Researcher: The surface this antibody Fv covers is a stretch of helices and adjoining loops on the VHS domain of vacuolar protein sorting-associated protein 27, from Mycosarcoma maydis.

Target: SEMLPVGSEDIALNLEICDQVRAKQVPAKQAMQVLKRRLSHKNPNVVLLALGLTDICIKNGGDHFLQQVASREFMDNLLSVLRNPAGVNNDVKNKALGLIQNWSQIAQAKPAHMSYITDIYQQLKSDDQFDF

Starting Fv: VH: QVQLVQSGAEVKKPGSSVKVSCKASGYIFNLYVISWVRQAPGQGLEWMGRIDLQNGETNYAQKFQGRVTITADKSTSTAYMELSSLRSEDTAVYYCAREPLIVGLFNYLRYWGQGTTVTVSS VL: QSVLTQPPSASGTPGQRVTISCSGSSSFMGRSGINWYQQLPGTAPKLLIYDNNKRRRGVPDRFSGSKSGTSASLAISGLQSEDEADYYCAAFDSSLRVTVFGGGIKLTVL

A model of the two together, with the target as the first chain:
């Protein structure tokens, strides 16, 4: 019991959401909004799992889900979590930055409607703080 | 390329107000924080305040609380600093500067405008 | 109200290593990253070091920063005549959401 990660029941819920998006039983926007809300969770393990699930859904769920993650609604929320003045867990920060890079690279083959995430990645890449 | 271009020099009388503009280009304006810093002749840098363009929140140095107002027009990507009840000691060069996209507890001012000279003389 | 204090001036000769200091309360220094700015006459300040010891891209590695206790330092090795400038430390006070500048140090290269 003490060996289980915090949020074990949230892992099962997150995987169910991914399956429903893949089966087109849940609209991509609704799935994105659930995942967006979980990224603001106080427990960094819940945030890490939500980031991981978002990535799995992008890689298995098709372009309609990627389009929602690349949106201003999702990306501005993710950036606000990273910009938290009280600080952000280092594992969350590192995972989020790596995923933004990866998602931006995937989105580059799909230009006009996904340019926001690639613009954000280019701005992060130009920032003195980061080596990609 | 990130660029911050400020309005031109101003000569003002004591008791009046000045509003300095800072036009931003080369980045997503609404995602960043803009700070205003001034420097009187022969003196050090003095931070005046900031605006977070994402949520509109402002923070002002105690010395300027009540006299400074920082605003922005997102449609023109322009920030403004207005200083009221001007005195001769407000004669200074006024700078705008931008913070990085992701900030921690160690905010820094990477990009600076060219400065705007405001002279307050009777 | 958080404060950063710098001596008003420092000097050195070409080739020397000089250290420029900045101090504050242990509480403020412990929770804040110190940034360093160079200002050449008639120009806007230029970021050199952020978060205590990280160099902005393009800044030569003869500029280095450190922080210990109530003090932060900017070290310049191999001092050159173009290093003659004013140097400011700065930090963000997260509790008040304001930036604090030190008073600045005028560095003279003899």
């Amino acid at each position: 019991s003490e060996m289980l990660p915090v949020g074990s029941e949230d892992i099962a819920l997150n995987l169910e959401i991914c399956d429903q998006v893949r089966a087109k039983q849940v609209p991509a926007k609704q799935a994105m909004q659930v995942l967006k809300r979980r990224l603001s969770h106080k427990n960094p393990n819940v945030v890490l799992l939500a980031l991981g699930l978002t990535d799995i859904c992008i890689k298995n769920g098709g372009d309609h889900f990627l389009q929602q993650v690349a949106s201003r609604e999702f990306m501005d929320n993710l950036l606000s979590v990273l910009r938290n003045p009280a600080g952000v867990n280092n594992d969350v920060k590192n995972k989020a930055l790596g995923l933004i890079q990866n998602w931006s690279q995937i989105a580059q083959a799909k230009p006009a409607h996904m340019s926001y995430i690639t613009d954000i990645y280019q701005q992060l890449k130009s920032d003195d703080q980061f080596d990609f | 390329q990130v660029q911050l271009v400020q309005s031109g020099a101003e000569v003002k009388k004591p008791g009046s107000s000045v509003k300095v503009s800072c036009k931003a280009s080369g980045y997503i304006f609404n995602l960043y924080v803009i700070s205003w810093v001034r420097q009187a002749p022969g003196q050090g840098l003095e931070w005046m305040g900031r605006i977070d363009l994402q949520n509109g929140e402002t923070n002002y140095a105690q010395k300027f609380q009540g006299r400074v107002t920082i605003t922005a027009d997102k449609s023109t990507s322009t920030a403004y600093m207005e200083l009221s009840s001007l005195r001769s000691e407000d004669t200074a060069v006024y700078y705008c500067a931008r913070e990085p996209l992701i900030v921690g507890l160690f905010n820094y001012l990477r990009y600076w405008g060219q400065g705007t000279t405001v002279t307050v003389s009777s | 109200q958080s404060v950063l204090t710098q001596p008003p001036s420092a000097s050195g000769t070409p080739g020397q290593r000089v250290t420029i200091s900045c101090s504050g309360s242990s509480s403020f220094m412990g929770r804040s990253g110190i940034n360093w700015y160079q200002q050449l006459p008639g120009t806007a300040p230029k970021l050199l070091i952020y978060d205590n010891n990280k160099r902005r891209r393009g800044v030569p590695d003869r500029f280095s920063g450190s922080k210990s206790g109530t003090s932060a330092s900017l070290a310049i090795s191999g001092l050159q005549s173009e290093d003659e400038a004013d140097y400011y430390c700065a930090a963000f006070d997260s509790s008040l959401r304001v930036t604090v500048f030190g008073g600045g140090i005028k560095l003279t290269v003899l």

Modeller: Every structure and binding outcome here is a computed prediction, with no experimental measurement behind it. HC and LC mark the binder's heavy and light chains, each numbered sequentially. An edit carries forward only when I say so.

Researcher: The first trial is HC glutamine 54 to leucine. The glutamine hydrogen-bonds to target Arg83 and the Asp76 backbone.

Modeller: Predicted binding is far stronger, and the edit carries forward. Leucine lies against target Asp76, Leu79, Ser80 and Arg83, while HC Asn55 gains a hydrogen bond to target Ser80. Despite its polar residues, this patch seems to reward a snug nonpolar side chain.

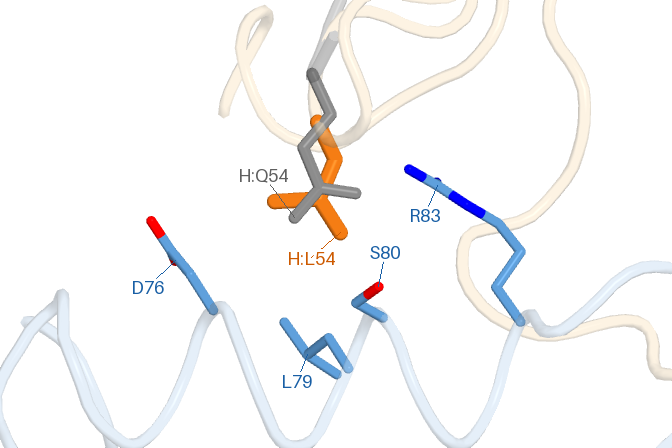
HC glutamine 54 to leucine beside target Asp76, Leu79, Ser80 and Arg83, with the old side chain gray, the new orange and target residues blue. Here and below, any dashes link polar atoms that lie close in one sampled model; the text follows the consensus of the predictions, so the two can differ.

Researcher: What about HC isoleucine 102 to histidine? The isoleucine touches target Leu79, Leu82 and Leu124, and its backbone bonds to Gln129.

Modeller: It is predicted to bind far worse. Histidine gives up those contacts and rests against target Arg83. A polar ring probably suits the leucine cluster poorly.

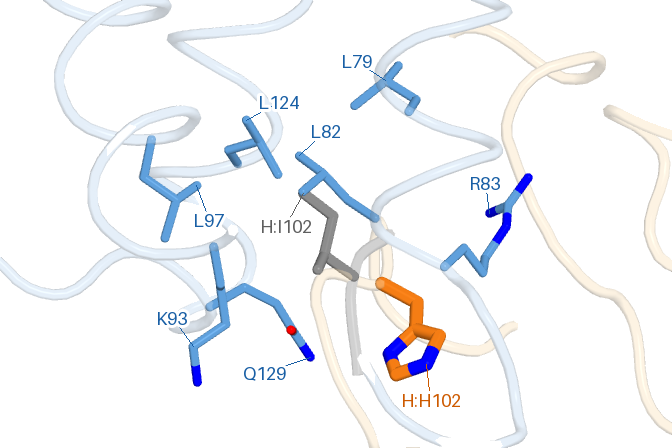
HC isoleucine 102 to histidine, with target Leu79, Leu82, Arg83 and Leu124.

Researcher: And HC leucine 31 to threonine? The leucine meets target Leu79, with a backbone hydrogen bond to Arg83.

Modeller: The modelled interface deteriorates sharply. The backbone bond survives, but the contact with target Leu79 goes. Threonine may be too small and polar for this spot.

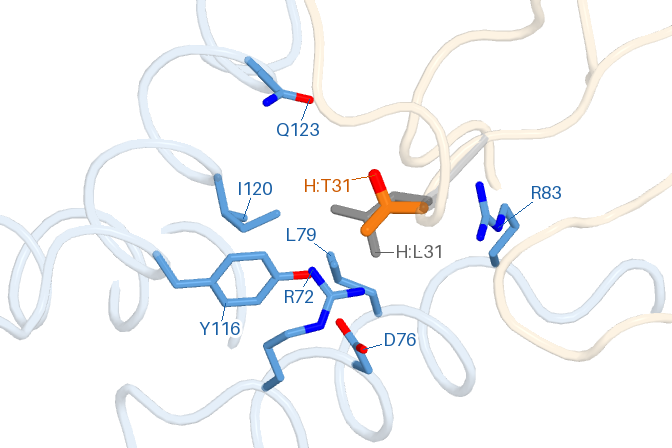
HC leucine 31 to threonine, near target Leu79, Arg83 and Ile120.

Researcher: HC leucine 54 to tyrosine changes the residue covering target Asp76, Leu79, Ser80 and Arg83. What happens?

Modeller: Predicted affinity is far lower. Tyrosine bonds to the target's Asp76 backbone, but both it and HC Leu31 lose target Leu79. Like glutamine earlier, it offers a hydrogen bond that apparently cannot replace close nonpolar packing.

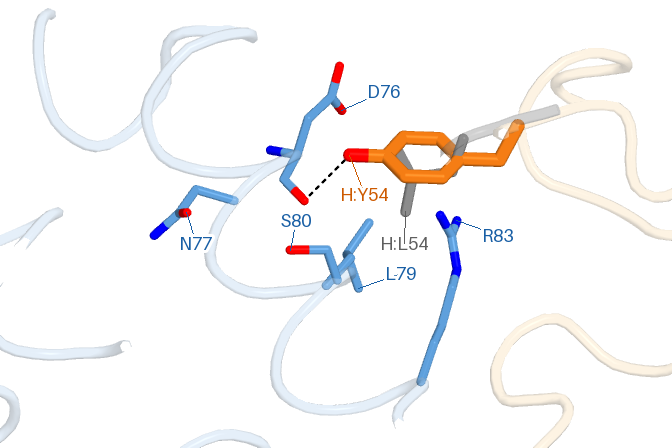
HC leucine 54 to tyrosine, with target Asp76, Leu79, Ser80 and Arg83.

Researcher: Next come HC asparagine 55 to leucine and HC leucine 105 to proline. The asparagine bonds to target Ser80, and the leucine touches target Gly87.

Modeller: The modelled interface improves greatly, and both edits join the best design so far. HC Leu55 lies along target Ser80 and Arg83, while HC Pro105 just grazes target Gly87. Leucine may extend the nonpolar cover and proline may stiffen its loop, but neither can be credited alone.

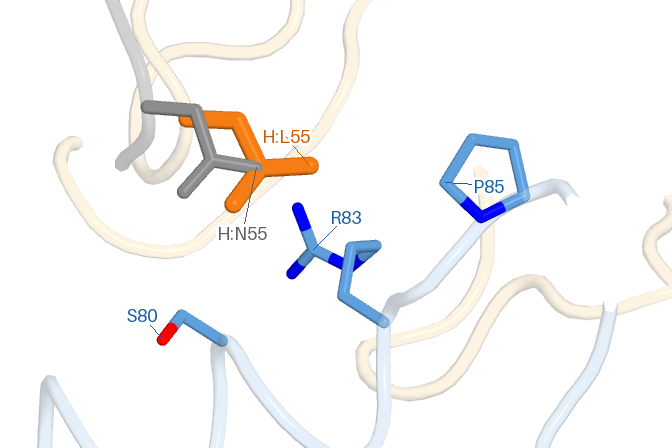
HC asparagine 55 to leucine, beside target Ser80, Arg83 and Pro85.

Researcher: How about HC leucine 101 to glutamine with LC arginine 57 to tryptophan? The leucine contacts target Leu79 and Leu124, its backbone bonding to Arg83, Asp127 and Gln129. The arginine skims target Lys125 and Asp128.

Modeller: Predicted binding is about the same, although the binder shifts position. The glutamine meets target Asp127 and bonds to the Asp131 backbone, while the tryptophan brushes target Phe130. New contacts may offset the lost ones.

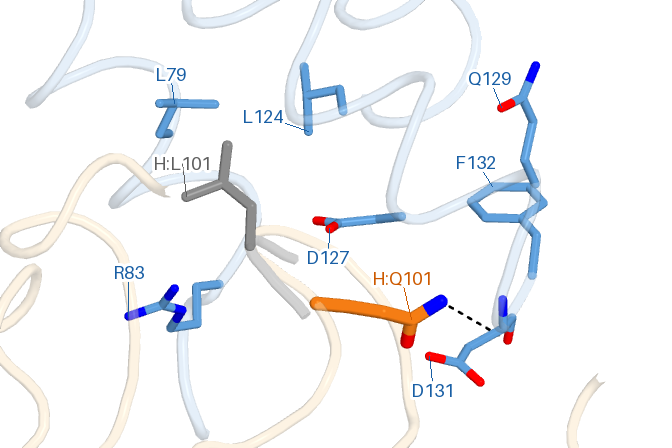
HC leucine 101 to glutamine, with target Leu79, Leu124, Asp127 and Asp131.

Researcher: Take HC leucine 55 to glutamine with LC lysine 54 to serine. The leucine rests on target Ser80 and Arg83, and the lysine forms a salt bridge with target Asp131.

Modeller: That pair is computed to be unfavorable. Glutamine bonds to the target's Ser80 backbone but leaves Arg83, and the new serine finds no lasting contact. Lost packing, the lost salt bridge or both could be responsible.

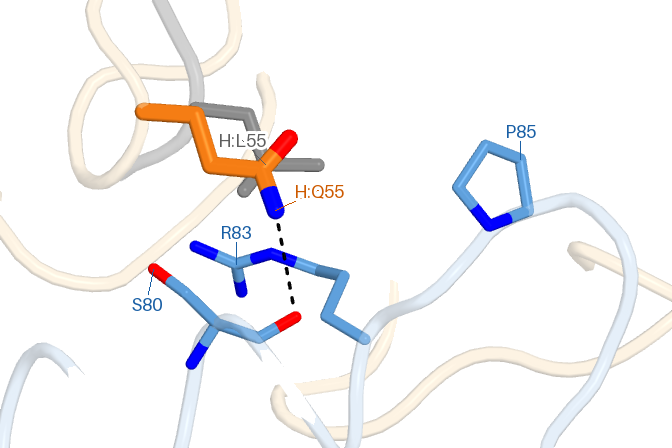
HC leucine 55 to glutamine, near target Ser80, Arg83 and Pro85.

Researcher: And HC tyrosine 111 to asparagine with LC serine 94 to phenylalanine? The tyrosine grazes target Ser126 and Asp127, and the serine grazes target Pro85.

Modeller: Predicted affinity hardly moves. Phenylalanine settles against target Pro85, while asparagine has no stable partner. Both positions seem peripheral, though opposing effects could cancel.

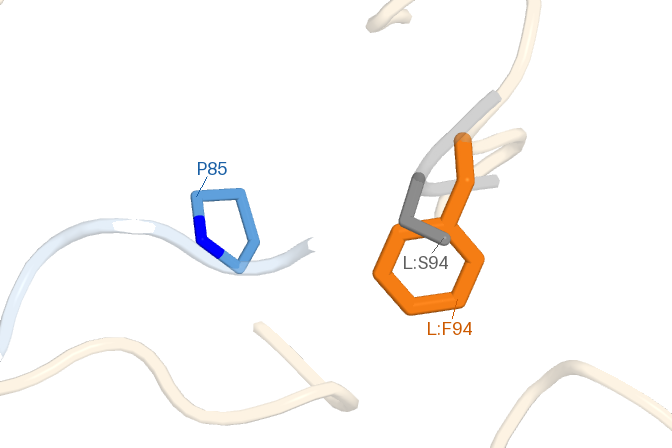
LC serine 94 to phenylalanine, beside target Pro85.

Researcher: Now HC leucine 31 to arginine with HC leucine 54 to glutamine. The first side chain touches target Leu79 and Ile120, and the second spans the patch from target Asp76 to Arg83.

Modeller: Predicted binding is much weaker. The arginine forms a salt bridge with target Asp76 and bonds to Tyr116, but sits near the like-charged Arg72. The glutamine recovers its original hydrogen bonds. Neither touches target Leu79, and since leucine beat glutamine at HC position 54 before, the reversal probably explains at least part of the loss.

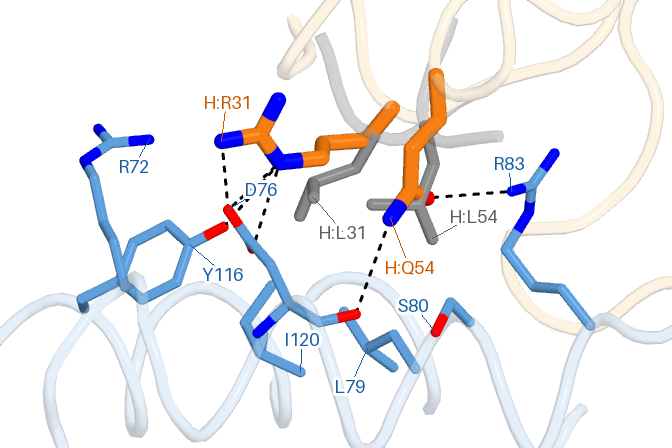
HC leucine 31 to arginine and HC leucine 54 to glutamine, with target Arg72, Asp76, Leu79 and Arg83.

Researcher: What does LC arginine 97 to leucine do? The arginine leans on target Pro85.

Modeller: The design is predicted to bind about equally well. Leucine leans on the same proline, which suggests that this contact needs no charge.

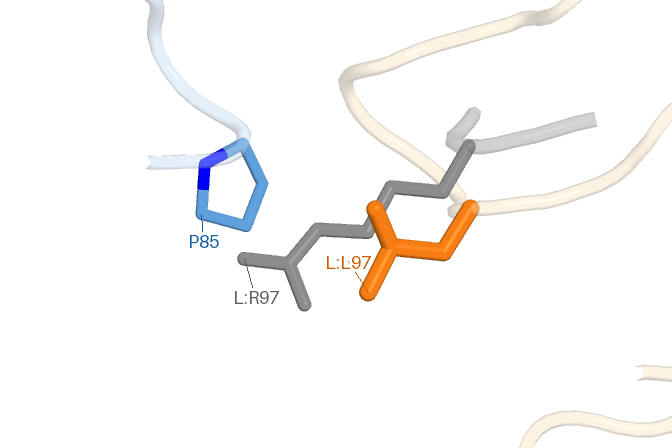
LC arginine 97 to leucine, beside target Pro85.

Researcher: And HC arginine 98 to lysine, where the arginine makes a salt bridge with target Asp127?

Modeller: Predicted affinity holds steady. Lysine keeps the bridge, so either positive side chain appears to serve.

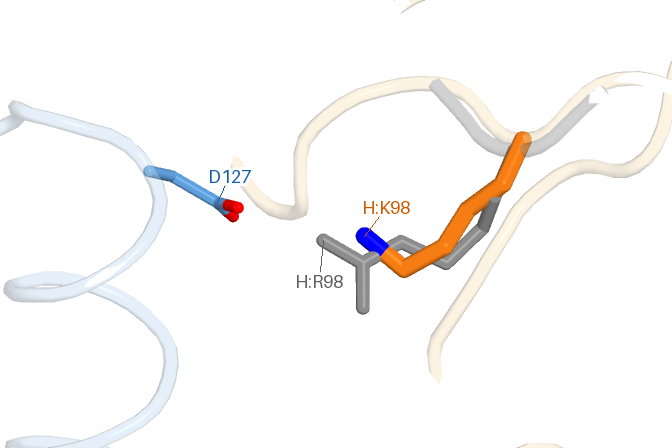
HC arginine 98 to lysine, beside target Asp127.

Researcher: HC valine 33 to tyrosine enlarges a residue lying against target Arg83. How does it fare?

Modeller: It is computed to be strongly unfavorable. Tyrosine still touches target Arg83, but HC Leu54 loses target Leu79 and HC Leu55 loses target Ser80. The ring likely crowds those neighbors out of position.

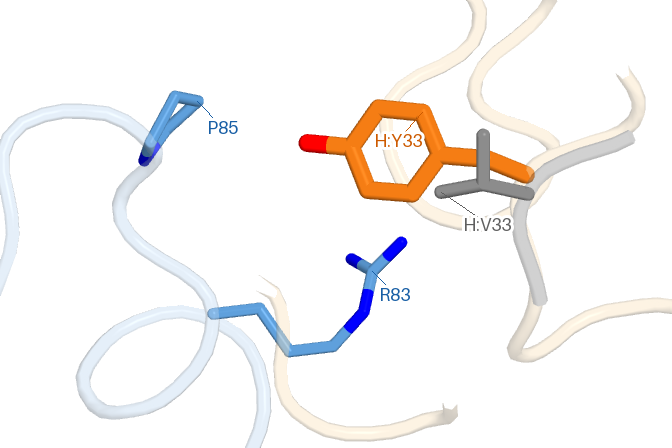
HC valine 33 to tyrosine, with target Arg83 and Pro85.

Researcher: What about HC leucine 31 to glutamine, at the contact with target Leu79 and Ile120?

Modeller: This design is predicted to bind much worse. Glutamine keeps the backbone bond to target Arg83 and adds hydrogen bonds to Tyr116 and Gln123, but drops the nonpolar contacts. A polar group must shed water to enter an interface, and these bonds may not repay that cost.

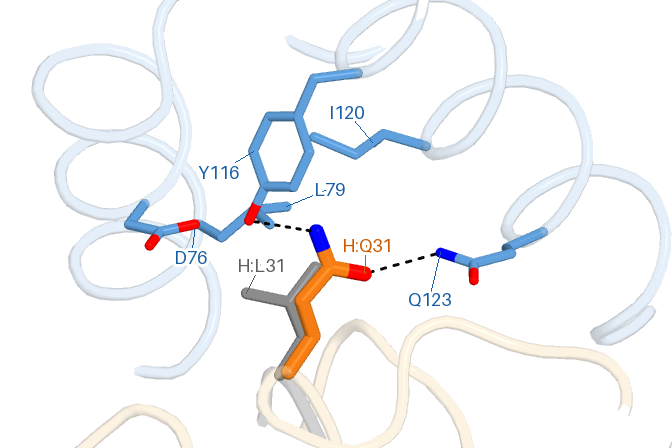
HC leucine 31 to glutamine, with target Leu79, Tyr116, Ile120 and Gln123.

Researcher: Next is HC tyrosine 108 to histidine. The tyrosine hydrogen-bonds to the backbone of target Asp127.

Modeller: Predicted affinity is higher, making this the best design so far. Histidine has no persistent target contact, though HC Pro105 now rests on target Gly87 and HC Arg110 on target Asp128. The benefit may be indirect, and the contacts don't clearly explain it.

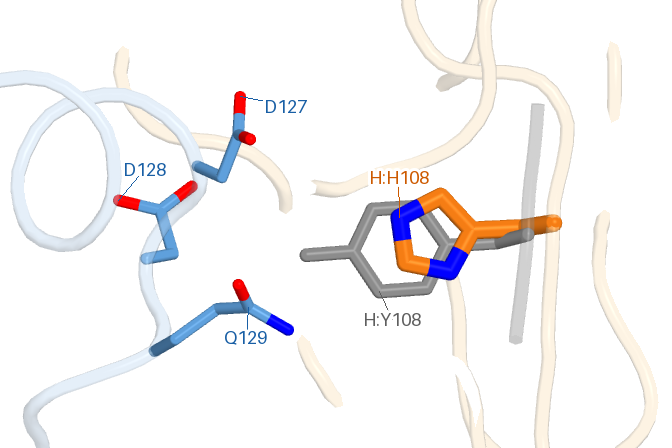
HC tyrosine 108 to histidine, near target Asp127, Asp128 and Gln129.

Researcher: And HC isoleucine 28 to tyrosine? The isoleucine touches target Tyr116 and Gln123, its backbone bonding to the latter.

Modeller: Predicted binding is essentially unchanged. Tyrosine keeps the backbone bond and the contact with target Tyr116, and adds a hydrogen bond to Asp119. Losses elsewhere may balance that gain.

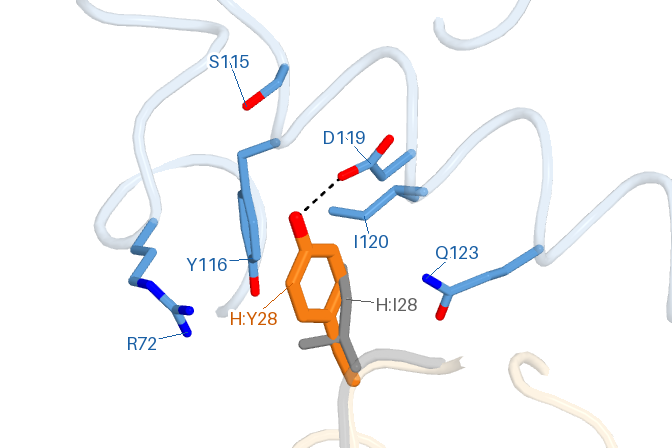
HC isoleucine 28 to tyrosine, with target Tyr116, Asp119 and Gln123.

Researcher: Consider HC leucine 31 to isoleucine with HC arginine 110 to leucine. The old leucine meets target Leu79 and Ile120. The arginine bonds to the target's Asp127 backbone and forms a salt bridge with Asp128.

Modeller: The pair is computed to be roughly neutral. HC Ile31 retains only its backbone bond to target Arg83, and HC Leu110 only contact with target Asp127. Threonine also lost target Leu79 and fared far worse, so nonpolar character may matter more at HC position 31 than that particular contact. The paired edit leaves this uncertain.

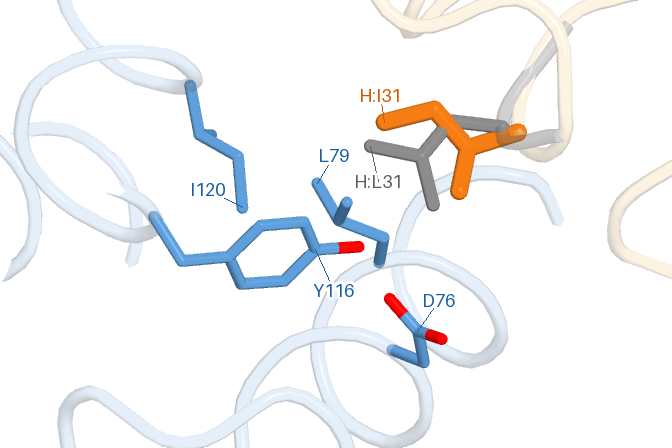
HC leucine 31 to isoleucine, near target Leu79, Tyr116 and Ile120.

Researcher: What if HC isoleucine 28 to threonine accompanies HC arginine 110 to leucine? The isoleucine contacts target Tyr116 and Gln123, the arginine target Asp127 and Asp128.

Modeller: Predicted affinity stays about level. Threonine bonds to target Gln123 through both backbone and side chain, and leucine again touches target Asp127. The salt bridge from HC Arg110 looks dispensable in both pairings.

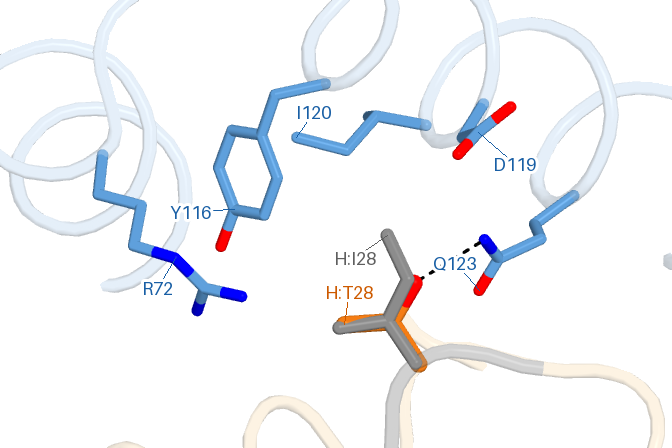
HC isoleucine 28 to threonine, with target Tyr116 and Gln123.

Researcher: How about HC leucine 31 to glutamate with HC arginine 98 to histidine? The leucine sits by target Leu79 and Ile120, and the arginine pairs with target Asp127.

Modeller: Predicted binding is far weaker. The binder cannot be placed reliably, so its contacts can't be interpreted. A charge at a nonpolar site and a lost salt bridge are both plausible causes.

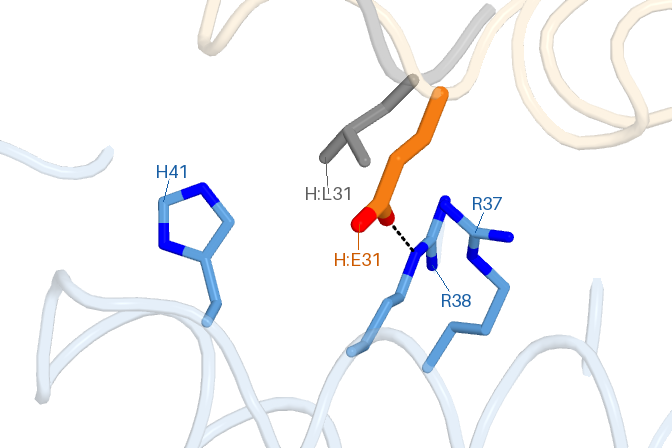
HC leucine 31 to glutamate, with the old binder overlaid on the new pose, near target Arg37, Arg38 and His41.

Researcher: And HC valine 103 to tyrosine? The valine touches target Arg83 and bonds backbone to backbone with Asn84.

Modeller: There is little change in predicted binding. Tyrosine preserves those interactions and reaches target Pro85. The site seems to have room for a ring without rewarding it.

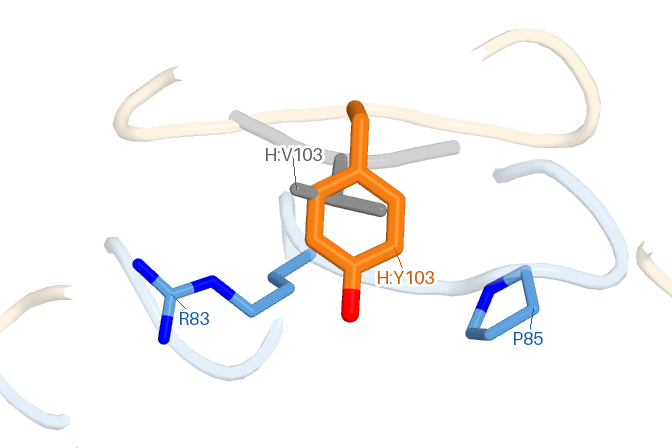
HC valine 103 to tyrosine, beside target Arg83 and Pro85.

Researcher: Which design is best overall?

Modeller: The one combining HC glutamine 54 to leucine, asparagine 55 to leucine, leucine 105 to proline and tyrosine 108 to histidine, with LC unchanged. It is predicted to bind far better than the start, with a confidently modelled interface.

Final Fv: VH: QVQLVQSGAEVKKPGSSVKVSCKASGYIFNLYVISWVRQAPGQGLEWMGRIDLLLGETNYAQKFQGRVTITADKSTSTAYMELSSLRSEDTAVYYCAREPLIVGPFNHLRYWGQGTTVTVSS VL: QSVLTQPPSASGTPGQRVTISCSGSSSFMGRSGINWYQQLPGTAPKLLIYDNNKRRRGVPDRFSGSKSGTSASLAISGLQSEDEADYYCAAFDSSLRVTVFGGGIKLTVL

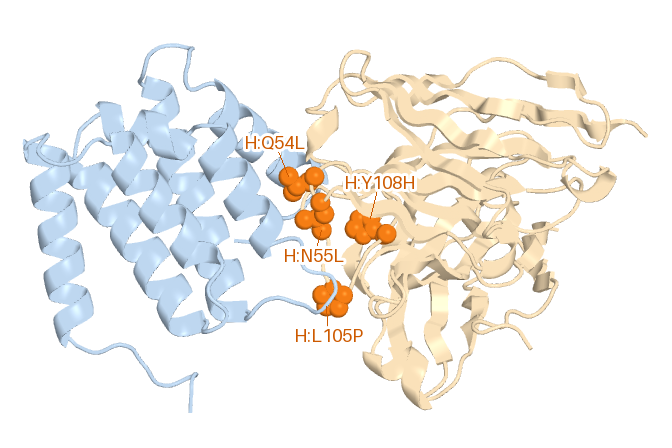
The final complex, with the target pale blue, the binder pale orange and side chains that differ from the start as orange spheres.

Researcher: So what does this target want from a binder?

Modeller: The predictions favor aliphatic side chains over target Leu79, Leu82, Ile120 and Leu124 and alongside Arg83. That means HC Leu31, Leu54 and Ile102, and probably Leu55, with a compact HC Val33 beside them. Around that core, HC Asp52 pairs with target Arg83, arginine or lysine at HC position 98 pairs with target Asp127, and the backbone of HC residues 101 to 103 supplies hydrogen bonds. Histidine is favored over tyrosine at HC position 108, while HC positions 28, 103 and 110 and LC position 97 appear tolerant.

The predictions argue against polar or charged replacements at HC positions 31, 54 and 102, even when they add hydrogen bonds, and against bulky rings at HC positions 33 and 54.